How does a nanobody grip a surface that is greasy in the middle and polar at the rim? The target, an anti-sigma-factor antagonist from Sphaerotilaceae, presents helices rich in leucine, bordered by arginines, a glutamine and a loop. A binder has to cover the hydrocarbon while leaving the nearby polar groups with partners, whether protein or water.

Target sequence: MSHVFDLPGELTIFSAAETRTALLAWLGGLPAEPEQPIELDAGQVLDIDGAGVQLLCAFSALMSRQDRAWRLVSPGDTLIQRCRTAGLSAWIDRHAGPAGTEALS

Starting nanobody: DVQLQESGGGLVQAGGSLRLSCAASGSISSFLRMGWWRQAPGKEREFVARILQNGDTDLADSVKGRFTISIDSAENTLALQMNRLKPEDTAVYYCFAEDWDDYWGQGTQVTVSS

Computed backbone of the complex, before any changes:
Amino acid sequence: MSHVFDLPGELTIFSAAETRTALLAWLGGLPAEPEQPIELDAGQVLDIDGAGVQLLCAFSALMSRQDRAWRLVSPGDTLIQRCRTAGLSAWIDRHAGPAGTEALS
Amino acid sequence: DVQLQESGGGLVQAGGSLRLSCAASGSISSFLRMGWWRQAPGKEREFVARILQNGDTDLADSVKGRFTISIDSAENTLALQMNRLKPEDTAVYYCFAEDWDDYWGQGTQVTVSS
């Protein structure tokens, strides 16, 4: 298994602050040079709003600044559609991977 | 809003030592990474040293064996111990911290005379 963080079922204005805190703490425990890309597992996300999308974008920007590879794993239709509605279709296509896709190496 | 303030810079003779400190307005243990960058006149800012939240450190090749980076949790400060200083180490030294955003201090001057 790669370095995997499980996103909560609710990724909204009501949970974004807690998720930001948990994600930052989790990142702080990772080695500087991980063997595999970071994975955000979105398989449990059932509810997402603009705050949730903004958190994902902020995470993406942080990874870019740190030159760390990452991907969004198993995003459901709700998450995908929210990103598309927000004008982030290219972004979601670039970062998402389907469930069960075998990681390289 | 995070504020970083460097201290400990000054004039020192080659071969001497200095200890820089960086105070943060928030809890220093909450940053993913902290470190030091420096900028000599007419040059681009360059990496010096970094410490991760898990305690791992990384130093530029030009300072390995001479500089040590550490966190003092009790004082809520980041430190850079600089030993065997060379004139080439003369620069403004900037404290850097990162969580979801990047934060920079205003810099402290270190001058190493030959």

Residues are numbered sequentially along each chain, not by an antibody scheme. All structures here are computed, and every effect on binding is a judgement drawn from how a prediction model rates the interface, not a measurement.

At the start, the nanobody's Trp100 in CDR3 and Leu32 in CDR1 cover the target's leucines, while CDR2 lies near its loop. Every change is made in the nanobody, and each mutant is built on and compared with the current lead, initially the starting design.

## Leu52Trp

What happens when CDR2's Leu52, which touches only the target's Ala32, becomes tryptophan? The result is a large predicted gain, and this mutant becomes the current lead.

Trp52 keeps the Ala32 contact and also reaches the target's Gln66 and Arg68. The nanobody's Arg33 now hydrogen-bonds to the backbone of target Arg65, and its Asp56 settles against target Ala32, bonding to that backbone too. Its Asn54 gives up a hydrogen bond to the backbone of target Leu30. The broad indole ring probably spans a gap that leucine cannot, helping its neighbours into place.

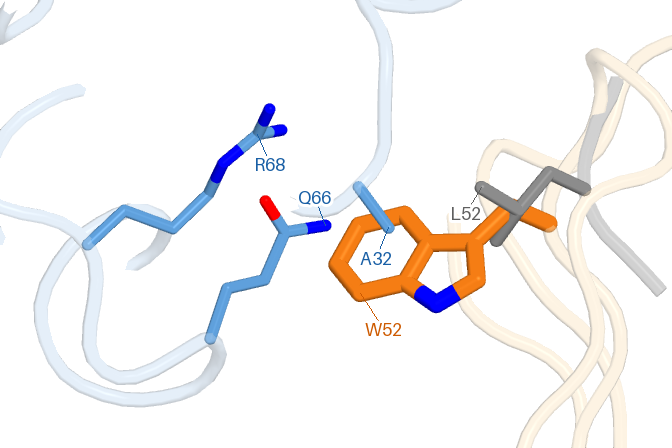
Leu52Trp beside target Ala32, Gln66 and Arg68, with the old side chain in gray, the new one in orange and target residues in blue. In every panel, a dashed line is a polar contact in that particular model; only those that persist from model to model count as bonds in the text.

## Ser30Leu + Asp56Tyr

Ser30 in CDR1 only grazes the target's Leu24, while Asp56 holds the backbone of target Ala32. How do leucine and tyrosine fare in their places? The mutant ranks far lower.

The model cannot place it on the target with confidence, so there are no new contacts to read. Tyrosine may be too bulky to reproduce aspartate's short-range hydrogen bond, but Leu30 in the nanobody could also contribute.

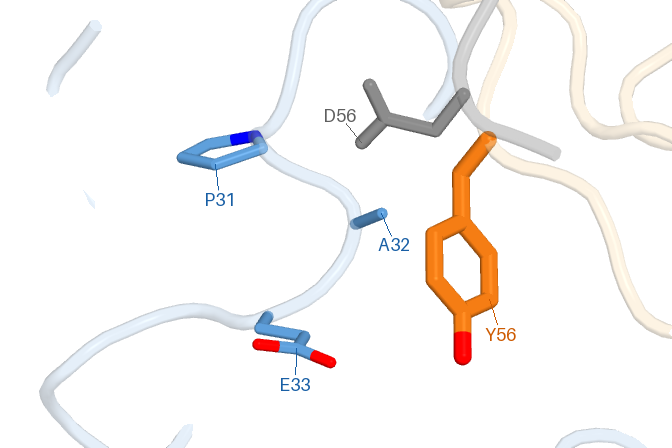
Asp56Tyr near target Pro31, Ala32 and Glu33.

## Leu32Ile + Asp56Tyr

The nanobody's Leu32 rests against target Leu24, Leu27 and Leu62. What if it becomes isoleucine while tyrosine again replaces Asp56 at the target's loop? The predicted effect is strongly negative.

Again no reliable binding geometry emerges. The shared Asp56Tyr is a natural suspect, although neither mutant tests it alone.

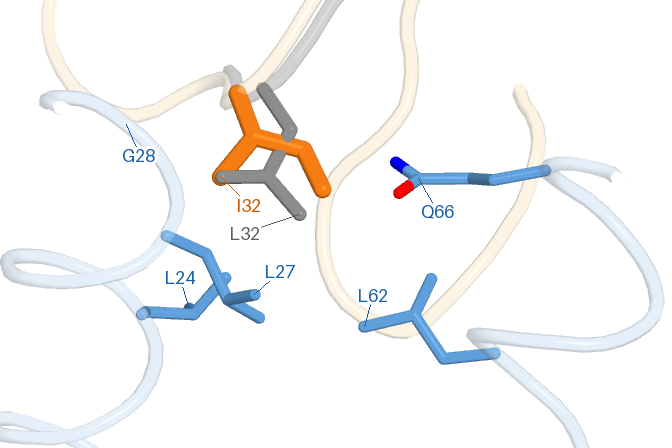
Leu32Ile among target Leu24, Leu27, Gly28, Leu62 and Gln66.

## Trp52Leu + Glu98Ser

Trp52 spans target Ala32, Gln66 and Arg68. Glu98 in CDR3 touches target Leu62, forms a salt bridge with Arg65 and hydrogen-bonds to Gln66. What follows from shrinking both, to leucine and serine? The modelled interface deteriorates sharply.

Leu52 reaches only Ala32, and Ser98 scarcely meets Arg65 and Gln66. The backbone hydrogen bonds made by the nanobody's Arg33 and Asp56 also vanish. Undoing Leu52Trp could account for much of the loss, leaving the cost of serine uncertain.

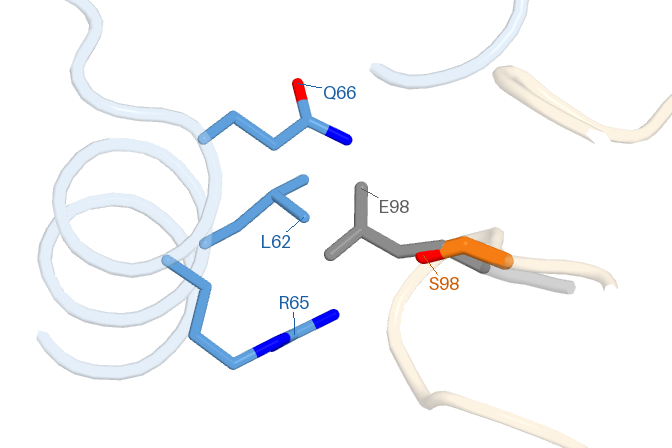
Glu98Ser beside target Leu62, Arg65 and Gln66.

## Trp52Leu + Gln53Leu

Can leucines stand in for both Trp52, with its reach to target Gln66 and Arg68, and Gln53, which lies against target Gly28? This pair brings a large predicted loss.

The complex is too uncertain to interpret. Losing the indole probably matters, but the starting design has a defined interface with Leu52, so Gln53Leu may add a problem of its own.

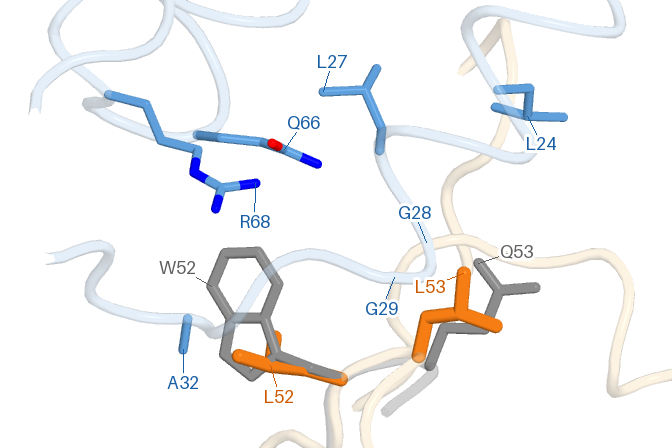
Trp52Leu + Gln53Leu overlaid on the current lead's pose, near target Leu24, Leu27, Gly28, Gly29, Ala32, Gln66 and Arg68.

## Ser29Asp

Does a negative charge matter at Ser29, a CDR1 residue without a consistent partner on the target? The change is predicted to be about neutral, and the current lead stays.

Asp29 likewise makes no lasting contact. Its carboxylate presumably remains in water, with little influence on the interface.

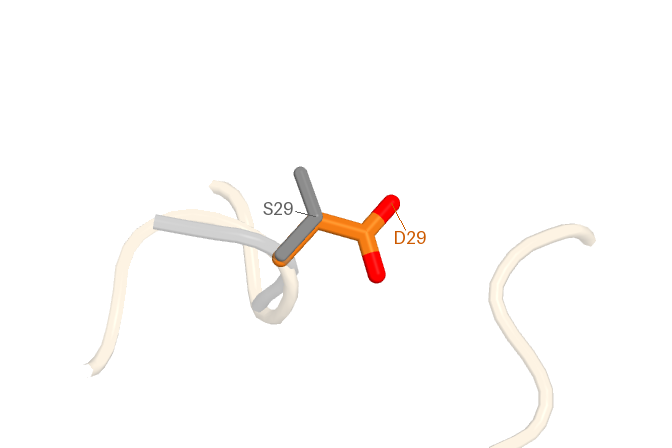
Ser29Asp, with no target residue near enough to draw.

## Asp99Trp + Trp100Thr

In CDR3, Asp99 touches target Leu24. Trp100 nestles among target Arg20, Leu23, Leu24, Leu55, Ala58, Phe59 and Leu62, and its backbone hydrogen-bonds to Arg65. Can the tryptophan move one position earlier, leaving threonine behind? The mutant is predicted to be highly deleterious.

No dependable docking is found. Threonine is probably too small to fill the hydrophobic pocket, and a ring on the adjacent residue need not point into it. The two changes cannot be weighed separately.

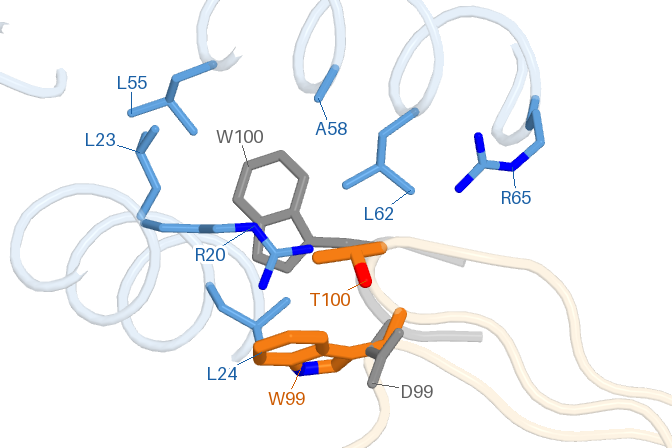
Asp99Trp + Trp100Thr overlaid on the current lead's pose, with target Arg20, Leu23, Leu24, Leu55, Ala58, Leu62 and Arg65.

## Ser30Val + Arg33His

Within CDR1, Ser30 brushes target Leu24, while Arg33 leans on target Gln66 and bonds to the backbone of Arg65. What do valine and histidine do here? The predicted loss is large.

The model settles on no trustworthy arrangement. Histidine lacks arginine's length and may miss the target backbone, though Ser30Val could share the blame.

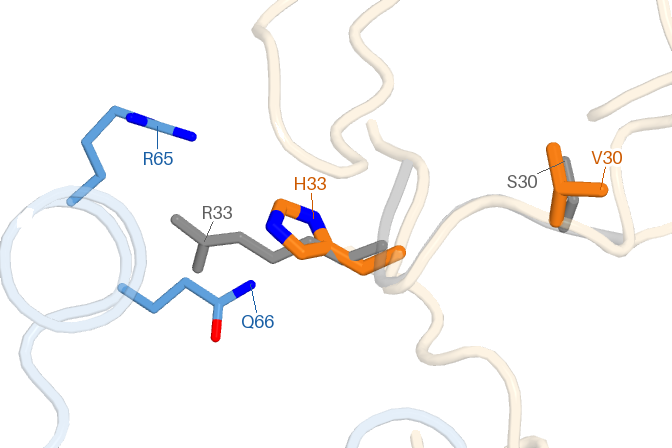
Arg33His near target Arg65 and Gln66.

## Leu32Ile + Asp101Asn

How do two conservative swaps fare, isoleucine for the Leu32 that covers target Leu24, Leu27 and Leu62, and asparagine for CDR3's Asp101, at the fringe of target Arg65? Together they rank much lower.

Ile32 retains those leucine contacts and adds target Gly28, while Asn101 stays marginal. The nanobody's Asn54 gains hydrogen bonds to the backbone of target Gly28 and Leu30, but Arg33 loses its bond to target Arg65 and Trp52 leaves target Gln66. Isoleucine branches closer to the backbone and may nudge the nanobody off these contacts, although the lost charge at 101 could matter too.

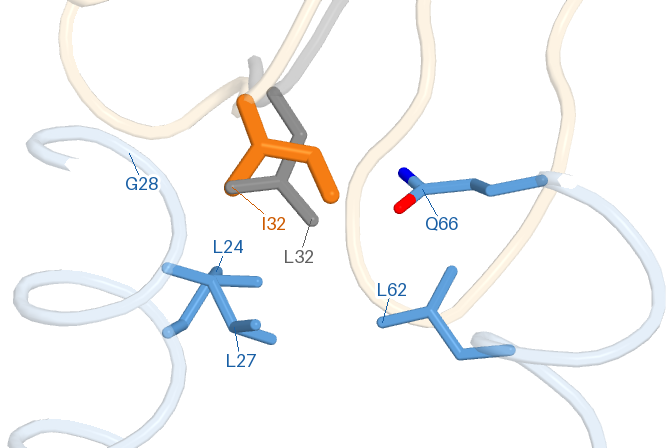
Leu32Ile against target Leu24, Leu27, Gly28, Leu62 and Gln66.

## Asp56Ser

Asp56 touches target Ala32 and hydrogen-bonds to its backbone. Can serine, also small and polar, do that job? The modelled interface deteriorates markedly.

Ser56 hardly reaches Ala32, and the nanobody's Trp52 loses target Gln66 and Arg68. This single change suggests that aspartate both secures the target's loop and helps hold the neighbouring indole in position.

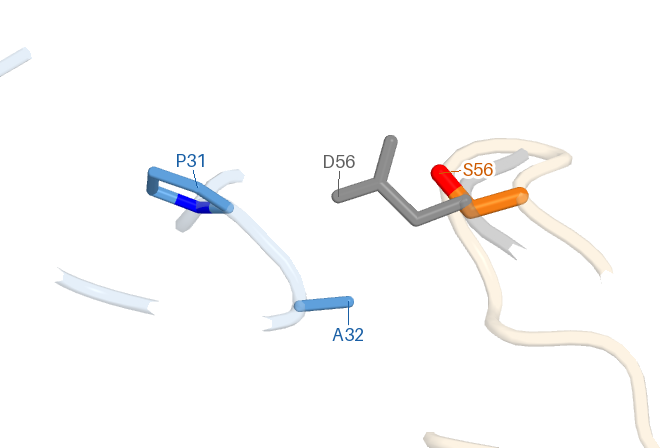
Asp56Ser beside target Pro31 and Ala32.

## Ser29Asp + Glu98Gln

Ser29 has no regular target contact, whereas Glu98 meets target Leu62 and Gln66 and pairs with Arg65. What comes of adding a charge at the first, with aspartate, and removing one at the second, with glutamine? The predicted effect is positive, and both changes enter the current lead.

Gln98 keeps the Leu62 contact and the hydrogen bond to Gln66, without the salt bridge. Asp29 stays clear of the target and is neutral alone, so Glu98Gln is the likelier cause. A neutral amide may be cheaper to bury beside leucine than a carboxylate, particularly as the nanobody's Asp102 already pairs with target Arg65.

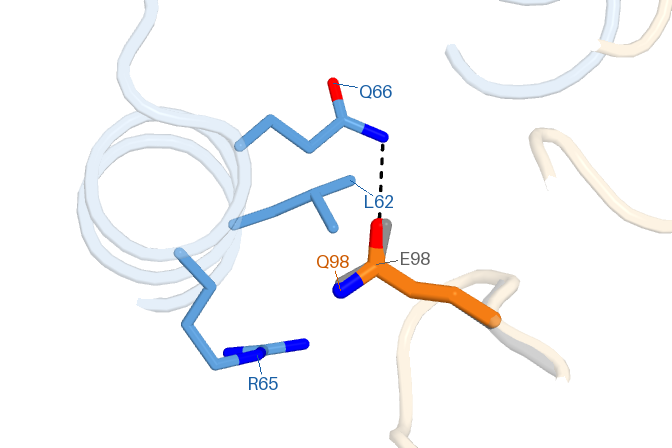
Glu98Gln beside target Leu62, Arg65 and Gln66.

## Gln53Arg + Gln98Glu

Gln53 lies on target Gly28, and Gln98 touches target Leu62 and bonds to Gln66. What if both take a charge, as arginine and glutamate? The mutant ranks lower.

Arg53 still meets Gly28. Glu98 restores its salt bridge to target Arg65, while the nanobody's Asp102 loses some close contact with that arginine. This fits a preference for glutamine at 98, though Gln53Arg may contribute.

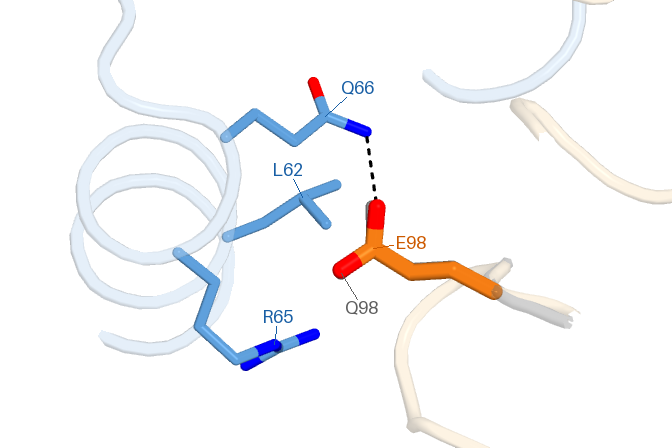
Gln98Glu beside target Leu62, Arg65 and Gln66.

## Ile28Val + Thr57Ile

Neither Ile28 in CDR1 nor Thr57 in CDR2 stays in touch with the target. Does replacing them with valine and isoleucine make a difference? The pair is predicted to be beneficial and is carried into the current lead.

Neither new side chain engages the target, so contacts do not explain the gain. An effect on loop shape is possible, but neither change can be singled out.

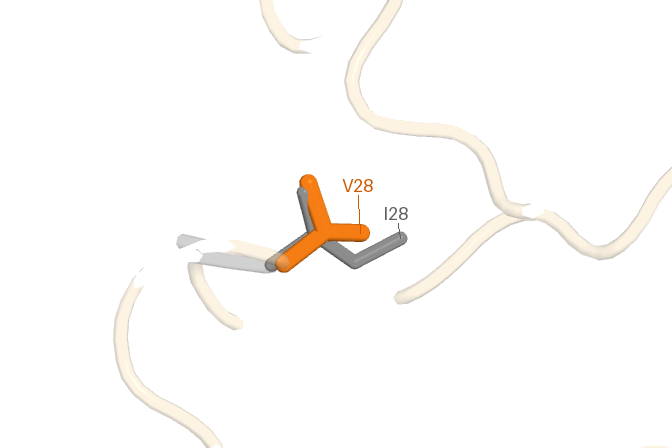
Ile28Val, with no target residue within drawing range.

## Arg33Gln + Trp100Gln

Can glutamine replace both Arg33, bonded to the backbone of target Arg65, and Trp100, seated among the target's leucines and Phe59? The modelled interface suffers badly.

The mutant's position on the target becomes uncertain. A polar amide is probably a poor filler for the greasy pocket, and glutamine falls short of arginine's reach. Either could be enough.

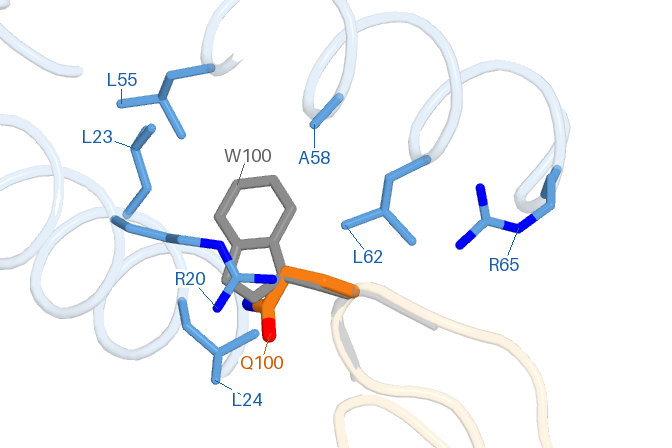
Trp100Gln overlaid on the current lead's pose, among target Arg20, Leu23, Leu24, Leu55, Ala58, Leu62 and Arg65.

## Arg33Lys

Arg33 contacts target Gln66 and the backbone of Arg65. Is lysine, with the same charge, an equivalent? The swap produces a large predicted loss.

Lys33 only skims Gln66 and makes no backbone bond. The nanobody's Trp52 loses target Gln66 and Arg68, and its Asp102 loses some contact with target Arg65. Positive charge alone seems insufficient: the reach and hydrogen-bond geometry of the flat guanidinium group probably matter.

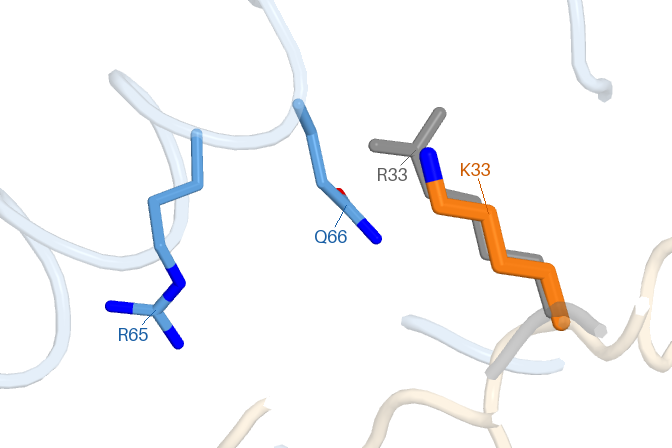
Arg33Lys near target Arg65 and Gln66.

## Arg33Asn + Asp56Ser

Arg33 and Asp56 bond to the target backbone at Arg65 and Ala32, respectively. How do the shorter asparagine and serine perform together? This mutant ranks far below the current lead.

Both bonds disappear, leaving faint contacts with target Gln66 and Ala32. The nanobody's Trp52 loses target Arg68, and its Asn54 regains the backbone bond to target Leu30, apparently without compensating. Asp56Ser is costly alone, so asparagine's share is unknown.

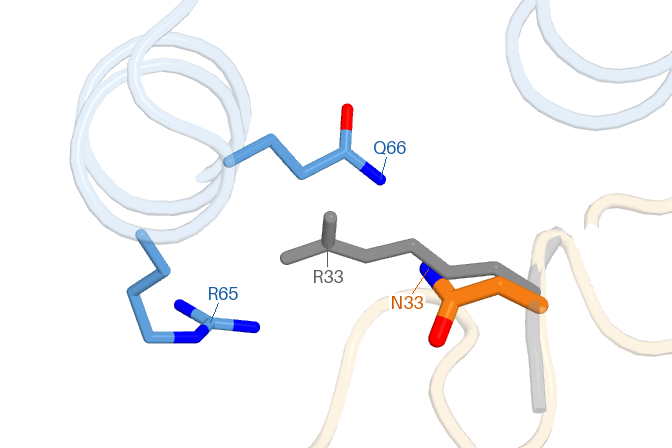
Arg33Asn near target Arg65 and Gln66.

## Trp52Phe + Asp56Arg

Trp52 covers target Ala32, Gln66 and Arg68, and Asp56 bonds to the Ala32 backbone. What do a smaller ring, phenylalanine, and an opposite charge, arginine, bring? The predicted effect is severely negative.

The model offers no convincing complex. Phenylalanine may span the gap less well, and arginine cannot accept a hydrogen bond as aspartate does, but their effects are not separated.

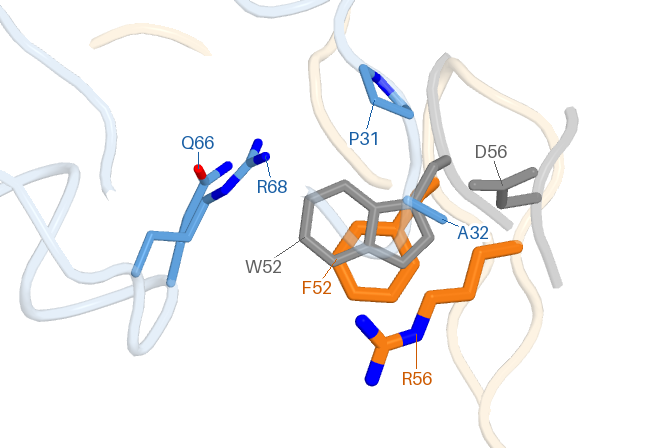
Trp52Phe + Asp56Arg near target Pro31, Ala32, Gln66 and Arg68.

## The resulting design

The best design overall carries Ile28Val + Ser29Asp + Leu52Trp + Thr57Ile + Glu98Gln. It ranks far higher than the start and has a confidently modelled interface, though whether it really binds is unknown.

Final sequence: DVQLQESGGGLVQAGGSLRLSCAASGSVDSFLRMGWWRQAPGKEREFVARIWQNGDIDLADSVKGRFTISIDSAENTLALQMNRLKPEDTAVYYCFAQDWDDYWGQGTQVTVSS

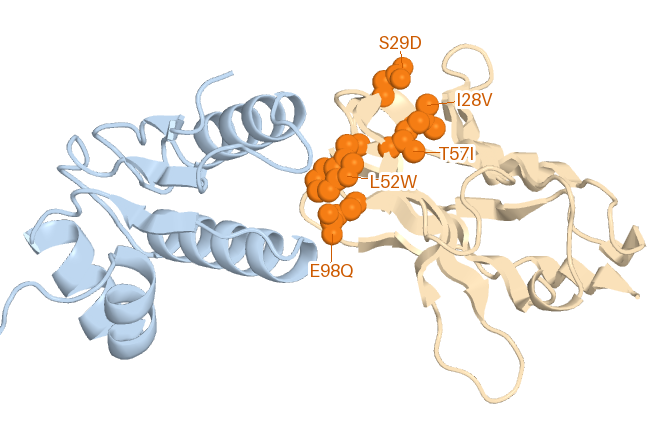
The whole final complex, with the target in pale blue, the nanobody in pale orange and side chains that differ from the start as orange spheres.

## What the target wants

The predictions favor hydrophobic cover for the target's leucine patch, supplied by the nanobody's Trp100 and Leu32, although both are changed only alongside other residues. The clearest preferences lie at the rim. There the nanobody does best with a broad tryptophan at 52 spanning target Ala32, Gln66 and Arg68, flanked by arginine at 33 and aspartate at 56 bonding to the target backbone. Neutral glutamine appears to suit position 98, between target Leu62 and Gln66, with Asp102 providing the salt bridge to target Arg65.

The predictions argue against shrinking residues 52 or 100, shortening Asp56 or trading Arg33 even for lysine. They also caution against counting on an extra salt bridge or hydrogen bond, since mutants that gain one can still rank lower.